Engineer: The target is an Lrp/AsnC ligand binding domain-containing protein from unclassified Bartonella, possibly just one domain of it.

Target sequence: MKPIFMQLQCVPGKTYEVADMLYTREIVSELYSTSGEFDLLLKIYVAEDKDIGKFLSENVLDIPGIVRSLTTMTFTAF

Starting nanobody, numbered sequentially along the chain: QVQLVESGGGLVQAGGSLRLSCAASGYPLSDYTVGWYRQAPGKERELVAGILRSSGTTYYADSVKGRFTISRDNAKNTVYLQMNSLKPEDTAVYYCAAHKLGERRERYWGQGTQVTVSS

In silico complex, binder last:
């Protein structure tokens, strides 16, 4: 199973709440605060029988405090 | 370490109500984010409701919105799940769990309490 990475830009002051909700939902394998245009970097494994877009919509993007996101699919692990 | 004890489960008819309690010892639950999870036989555990440690912001799974309410009583070091308008599909073992942000894979779980909703 290959990971999906997401970067999230959060409303100022809401980054910790968003991160905390991601942990609570048990959906991230790794979660980091980051510098630059985005505030959080997530590593997620989605079950192969799930619609990835629907899963992310329902489990990540509905969290209050997210301004925008960038999703990166992966192909080959070196 | 935080020790969590759930209580309040039982058998109830559809349309009824139950209030689950998650009492903690060792540390103040106000320092933790607390979630209620459930697992029915043959299914994966799912998050039902959560309450964030510092803000008190709450989350609900779509399947329980409008019917379940999570709340925290810091004086009693207890988190509650009020479950109204119960349906047979709510039948599961309910667990509470507590974590702090930034603690890798450190999540403290209670033993679980059975909720059975008869039609």
């Amino acid at each position: 199973m290959k990971p999906i990475f997401m970067q999230l830009q959060c409303v100022p002051g809401k980054t910790y709440e968003v991160a905390d909700m991601l942990y609570t939902r048990e959906i991230v394998s790794e979660l980091y605060s980051t510098s630059g245009e985005f505030d959080l970097l997530l590593k997620i494994y989605v079950a192969e029988d799930k619609d990835i877009g629907k899963f992310l919509s329902e489990n990540v993007l509905d969290i209050p405090g997210i301004v925008r996101s960038l999703t990166t699919m992966t192909f080959t692990a070196f | 370490q935080v020790q969590l004890v759930e209580s309040g489960g039982g058998l109830v008819q559809a349309g009824g109500s139950l209030r689950l309690s998650c009492a903690a010892s060792g540390y103040p639950l106000s320092d933790y984010t607390v979630g209620w999870y459930r697992q029915a036989p043959g299914k994966e555990r799912e998050l039902v409701a959560g309450i964030l440690r510092s803000s008190g912001t709450t989350y609900y799974a779509d399947s329980v919105k409008g019917r379940f309410t999570i709340s925290r009583d810091n004086a009693k070091n207890t988190v509650y799940l009020q479950m109204n308008s119960l349906k047979p599909e709510d039948t599961a073992v309910y667990y509470c769990a507590a974590h702090k942000l930034g603690e890798r894979r450190e999540r403290y779980w209670g033993q679980g309490t059975q909720v059975t909703v008869s039609s």

Analyst: All structures and binding effects here are inferred by computation, not observed.

Engineer: The first round swaps the nanobody's T to I at position 57, in CDR2. What happens?

Analyst: Predicted binding is essentially unchanged. Both side chains only graze the target's E17, so trading a hydroxyl for more hydrocarbon seems to matter little. The starting design remains the baseline.

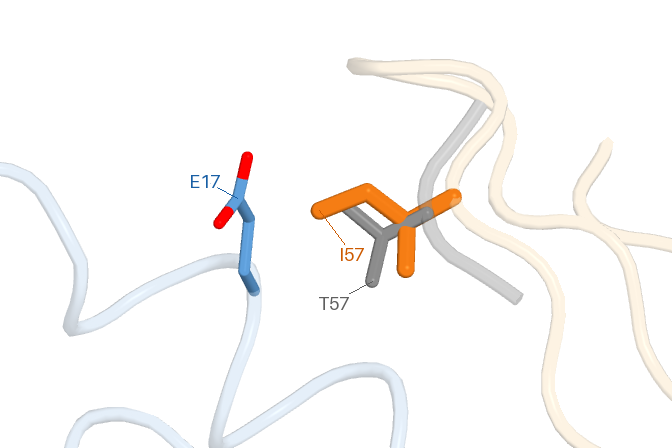
T to I at position 57 near target E17, with the old side chain gray, the new one orange and target residues blue. Here and below, any dashes link polar atoms that lie close in one sampled model; the text follows the consensus of the predictions, so the two can differ.

Engineer: What about L to F at position 52 in CDR2, with R to L at position 107 in CDR3?

Analyst: That is a predicted loss, so neither stays. L52 nestles against target E17, D20 and M21, while R107 hydrogen-bonds to the target's Y23 backbone and forms a salt bridge with its E26. The variant has no reliable pose. A bulky ring or the missing charge could be responsible.

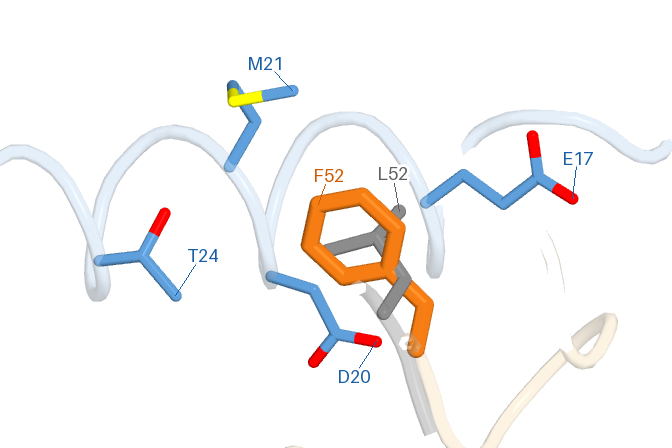
L to F at position 52, with target E17, D20, M21 and T24.

Engineer: And R to K at position 53 in CDR2, plus R to K at position 107?

Analyst: Predicted binding holds level, and the baseline stands. Either residue at 53 just brushes target D20. K107 preserves the salt bridge to target E26 but gives up arginine's other contacts, while the binder's S54 gains a hydrogen bond to target D20.

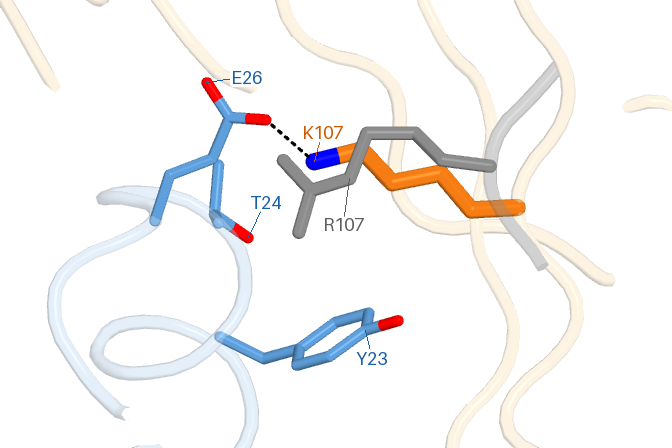
R to K at position 107, with target Y23, T24 and E26.

Engineer: Next is T to R at position 33 in CDR1, with T to S at position 57.

Analyst: The pair is predicted to diminish binding sharply and is dropped. T33 sits against target D20 and hydrogen-bonds to it, whereas T57 is peripheral. I suspect arginine is too long here, despite its complementary charge, but there is no dependable pose to confirm that.

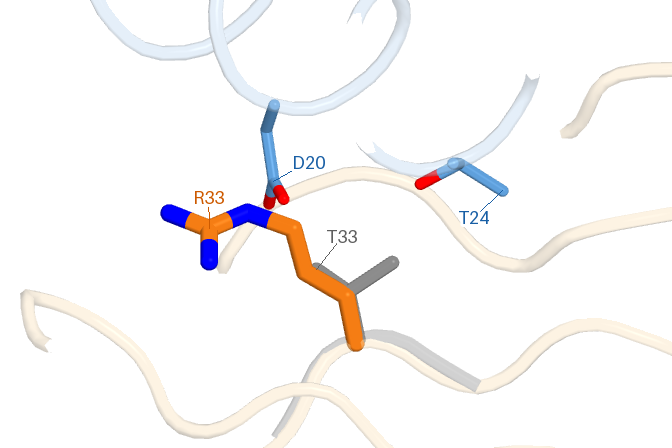
T to R at position 33, laid onto the earlier design's pose, with target D20 and T24.

Engineer: Suppose T to R at position 33 comes with H to E at position 99, in CDR3?

Analyst: Again a large predicted loss, and both are discarded. H99 hydrogen-bonds to target D20 and rests on target Y23 and T24. Glutamate could repel that aspartate, though the variant's placement is uncertain. R33 appears in both large losses, which casts suspicion on it without isolating it.

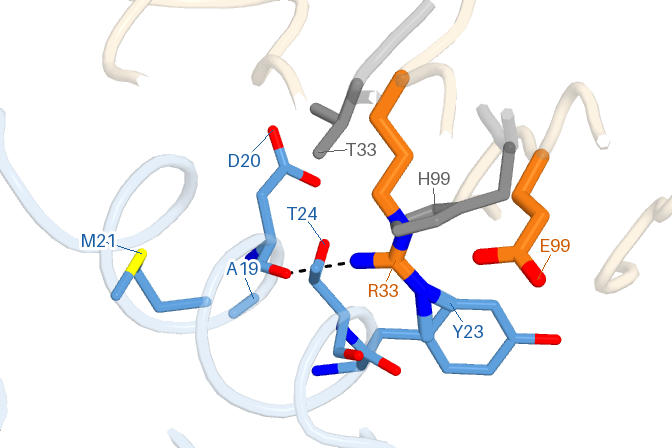
T to R at position 33 and H to E at position 99, with target D20, Y23 and T24.

Engineer: How about T to S at position 33, with G to P at position 102 in CDR3?

Analyst: No real change is predicted, so the baseline stays. Serine keeps the hydrogen bond to target D20, suggesting a small hydroxyl is enough. G102 skims target Y23, while proline leans on target Y16. The binder's R105 gains a backbone hydrogen bond with target Y23, but its L101 leaves target A19.

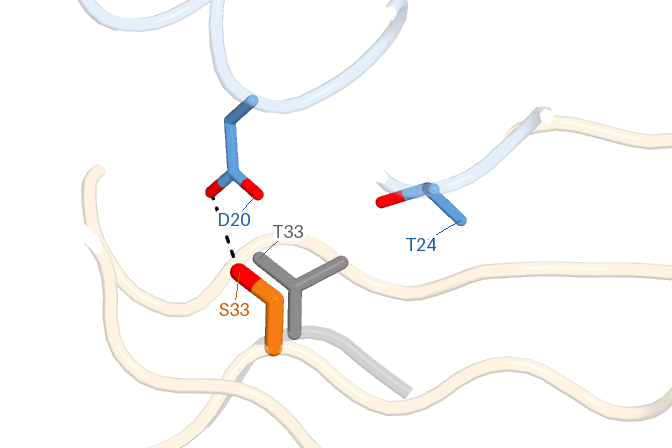
T to S at position 33, with target D20 and T24.

Engineer: Now R to T at position 53 and Y to F at position 59, both in CDR2.

Analyst: Predicted binding is about the same, and neither carries forward. Position 53 stays marginal. Y59 lies against target M21 and R25, and phenylalanine against target M21 and T24, while the binder's T33 loses its packing on target D20. The tyrosine hydroxyl looks dispensable.

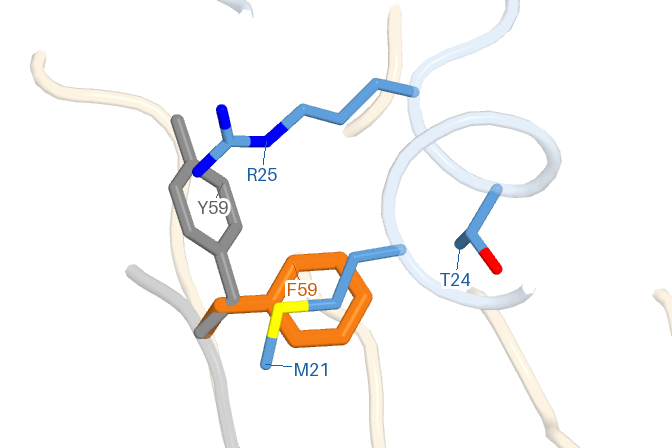
Y to F at position 59, with target M21, T24 and R25.

Engineer: What follows from S to N at position 55 in CDR2, and L to R at position 101 in CDR3?

Analyst: A predicted loss, so we keep the baseline. S55 hydrogen-bonds to target E17, and L101 covers target A19, D20 and Y23 along a helix. Asparagine may spoil the short polar contact, or arginine may suit that partly nonpolar patch poorly. Without a trustworthy pose, I can't separate them.

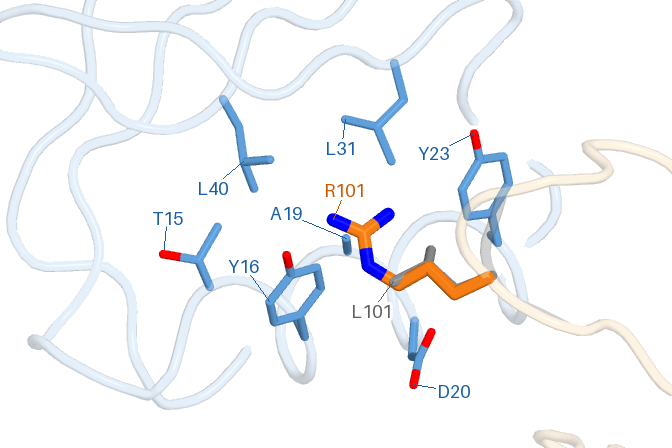
L to R at position 101, with target Y16, A19, D20 and Y23.

Engineer: Take L to K at position 52, with Y to W at position 59.

Analyst: These are predicted to diminish binding greatly and are set aside. Both original residues touch target M21, and the variant finds no convincing pose. Lysine may replace leucine's nonpolar packing badly, even with acidic neighbours, and tryptophan may crowd the helix.

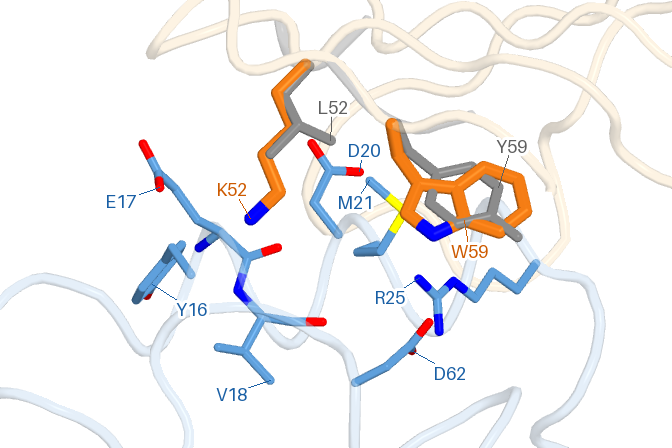
L to K at position 52 and Y to W at position 59, laid onto the earlier design's pose, with target E17, D20, M21 and R25.

Engineer: Then Y to M at position 59, with R to V at position 107?

Analyst: The prediction is flat, leaving the baseline in place. Methionine settles on target M21 and T24, and valine makes no lasting contact. The binder's T33 loses packing on target D20, and its H99 loses hold of target D20 and T24. The contacts don't explain why this costs so little.

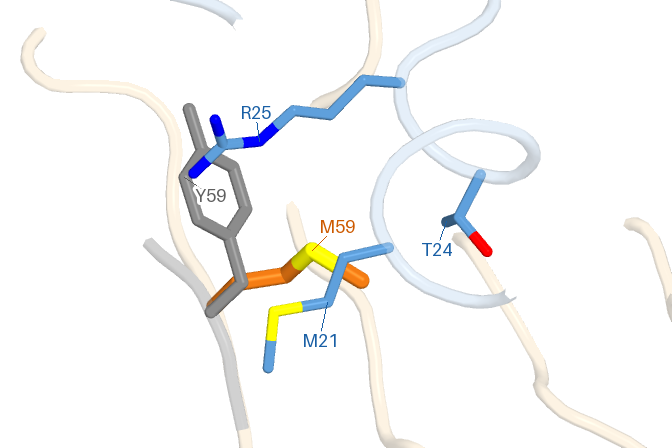
Y to M at position 59, with target M21, T24 and R25.

Engineer: What does L to N at position 52 do, alongside R to Y at position 107?

Analyst: It gives a predicted loss, and neither swap is kept. The pose is too uncertain to read. Since position 107 has tolerated lysine and valine, the likelier cause is polar asparagine replacing leucine against target M21, though tyrosine may contribute.

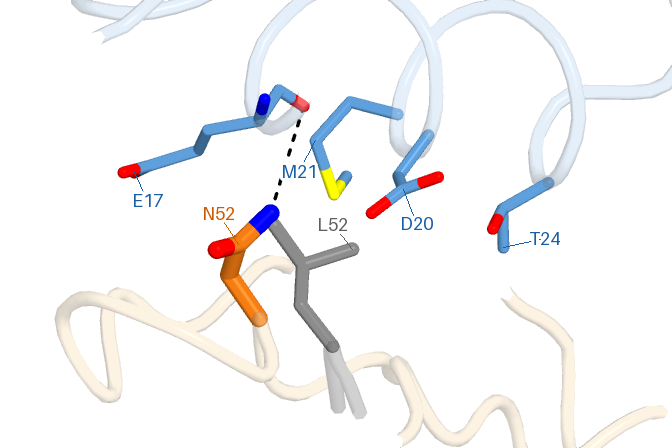
L to N at position 52, with target E17, D20, M21 and T24.

Engineer: And Y to F at position 59 combined with R to L at position 107?

Analyst: Predicted binding stays level, as does our baseline. F59 again meets target M21 and T24, and the binder's H99 slips off T24. L107 touches target E26 without a salt bridge. Leucine being tolerated here points toward F52 as the problem in round two.

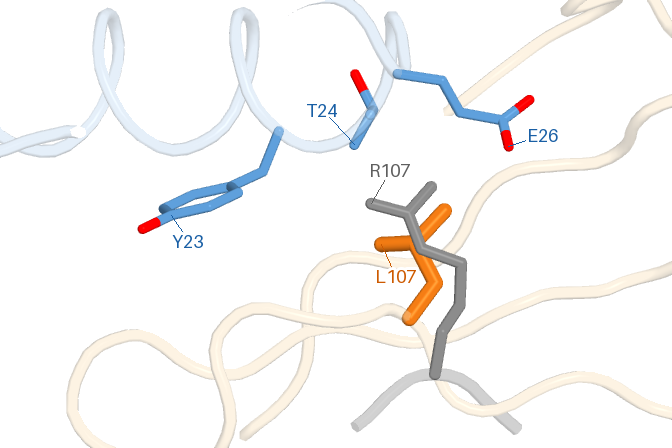
R to L at position 107, with target Y23, T24 and E26.

Engineer: Next comes T to R at position 57, with L to I at position 101.

Analyst: Neither gain nor loss is predicted, so neither is adopted. Arginine turns a glancing contact with target E17 into packing and a salt bridge, and isoleucine retains leucine's contacts. An exposed charge pair may earn little because water already satisfies both partners.

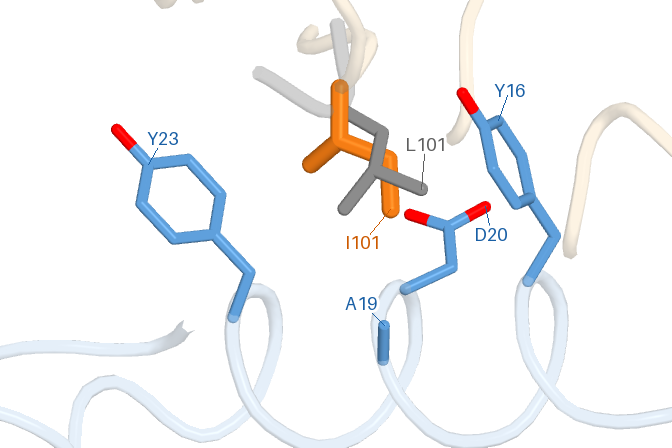
L to I at position 101, with target Y16, A19, D20 and Y23.

Engineer: How do L to M at position 101 and G to R at position 102 fare?

Analyst: They leave predicted binding much as it is, and the baseline holds. Methionine also covers target A19, D20 and Y23, so several nonpolar shapes seem to fit. R102 loses glycine's faint touch on target Y23 and finds no steady partner.

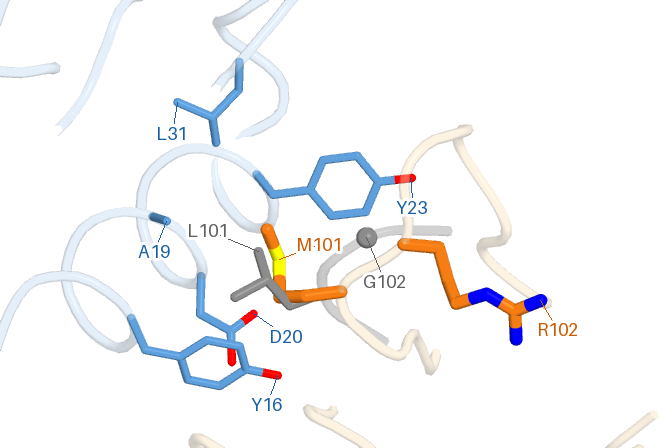
L to M at position 101 and G to R at position 102, with target Y16, A19, D20 and Y23.

Engineer: Now R to V at position 53, with S to N at position 54, both in CDR2.

Analyst: This is a predicted gain, and both enter the baseline. Their contacts don't account for it: position 53 still only brushes target D20, and 54 has no stable partner before or after. A change in loop shape is possible, but neither swap can take individual credit.

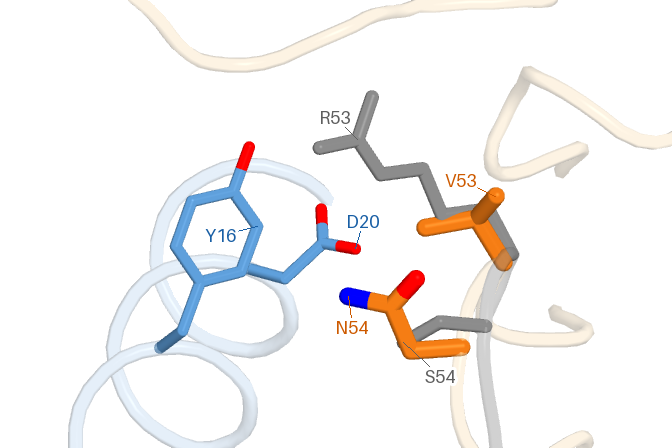
R to V at position 53 and S to N at position 54, with target Y16 and D20.

Engineer: On that baseline, what about Y to Q at position 59 and H to N at position 99?

Analyst: Together they are predicted to boost binding, and both carry forward. Glutamine stays against target M21 and hydrogen-bonds to target R25, where tyrosine only packs. Asparagine keeps contact with target Y23 but loses histidine's hydrogen bonds to target D20 and T24.

Elsewhere, the binder's T33 and Y37 gain packing on target T24, and its T57 trades a hydrogen bond to target E17 for contact with target M21. Its L101 leaves target Y16, and its R107 loses the salt bridge.

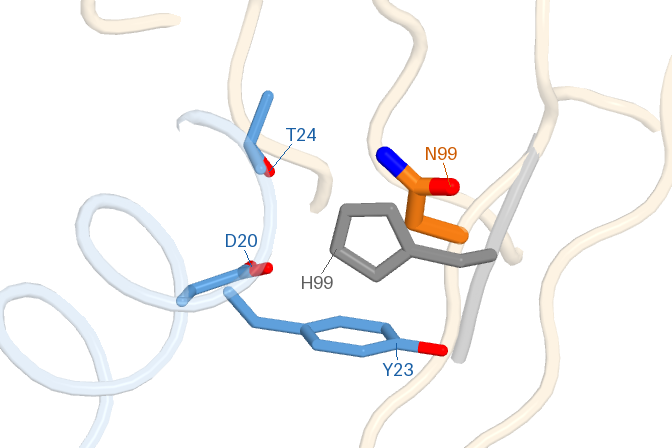
H to N at position 99, with target D20, Y23 and T24.

Engineer: And N to H at position 99, on its own?

Analyst: The reversal brings a predicted gain and becomes the baseline. Histidine restores the hydrogen bond to target D20 and packing on target T24, probably through its ring's greater reach. The binder's Q59 adds a hydrogen bond to the target's M21 backbone, and R107 regains its salt bridge, although the binder's T33, T57 and R105 shed contacts.

This design differs from round fifteen's only by Q59, so glutamine earns its own credit.

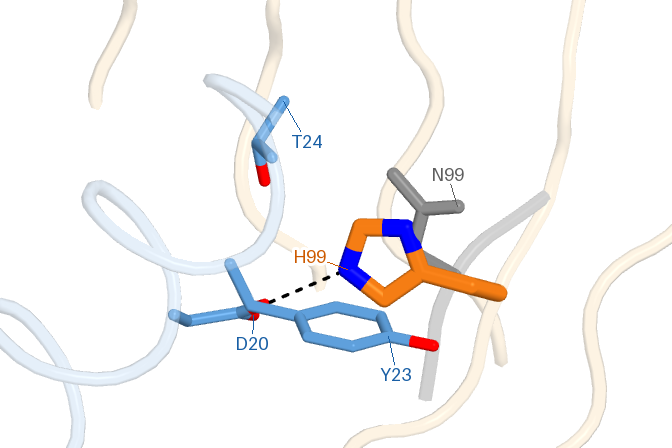
N to H at position 99, with target D20, Y23 and T24.

Engineer: What about L to F at position 52, with H to Y at position 99?

Analyst: A large predicted loss, so both are rejected. Phenylalanine touches only target D20, abandoning target E17 and M21. Tyrosine keeps target Y23 and T24 but loses the D20 hydrogen bond. The binder's T33 packing on target D20 and Q59's bond to the target backbone also go. The larger rings may push the helix away.

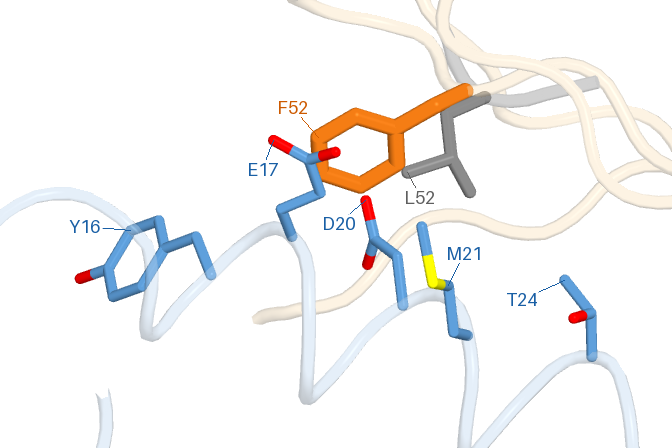
L to F at position 52, with target E17, D20 and M21.

Engineer: Which design comes out best overall?

Analyst: Round seventeen's, carrying V53, N54 and Q59. It shows a large predicted gain over the start, with a confidently modelled interface.

Final sequence: QVQLVESGGGLVQAGGSLRLSCAASGYPLSDYTVGWYRQAPGKERELVAGILVNSGTTQYADSVKGRFTISRDNAKNTVYLQMNSLKPEDTAVYYCAAHKLGERRERYWGQGTQVTVSS

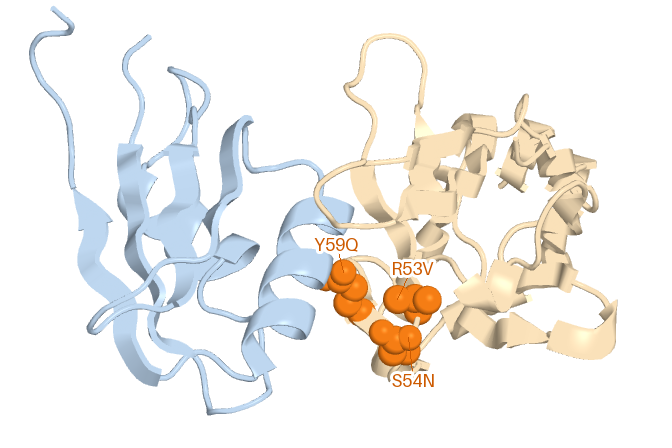
The whole final complex, with the target pale blue, the binder pale orange and side chains that differ from the start as orange spheres.

Engineer: So what does this target want from a binder?

Analyst: The predictions favor a close fit along the target's helix from Y16 to R25. On the binder, that means a small hydroxyl at 33 and histidine at 99 to hydrogen-bond with target D20, leucine at 52 and glutamine at 59 against target M21, and a nonpolar side chain at 101 over target A19 and Y23. V53 and N54 are favored as a pair, for unclear reasons.

The binder's S55 and T57 hydrogen-bond to target E17. Its framework residues Y37, R45, L47 and W109, never varied here, engage target T24 through E26. Position 107 can pair with target E26 but tolerates losing its charge.

The predictions argue against replacing the binder's L52, and against designs with R33, W59, E99, Y99, or N55 with R101, though all that evidence comes from paired swaps. Above all, they don't favor adding positive charge merely because the target offers acidic residues.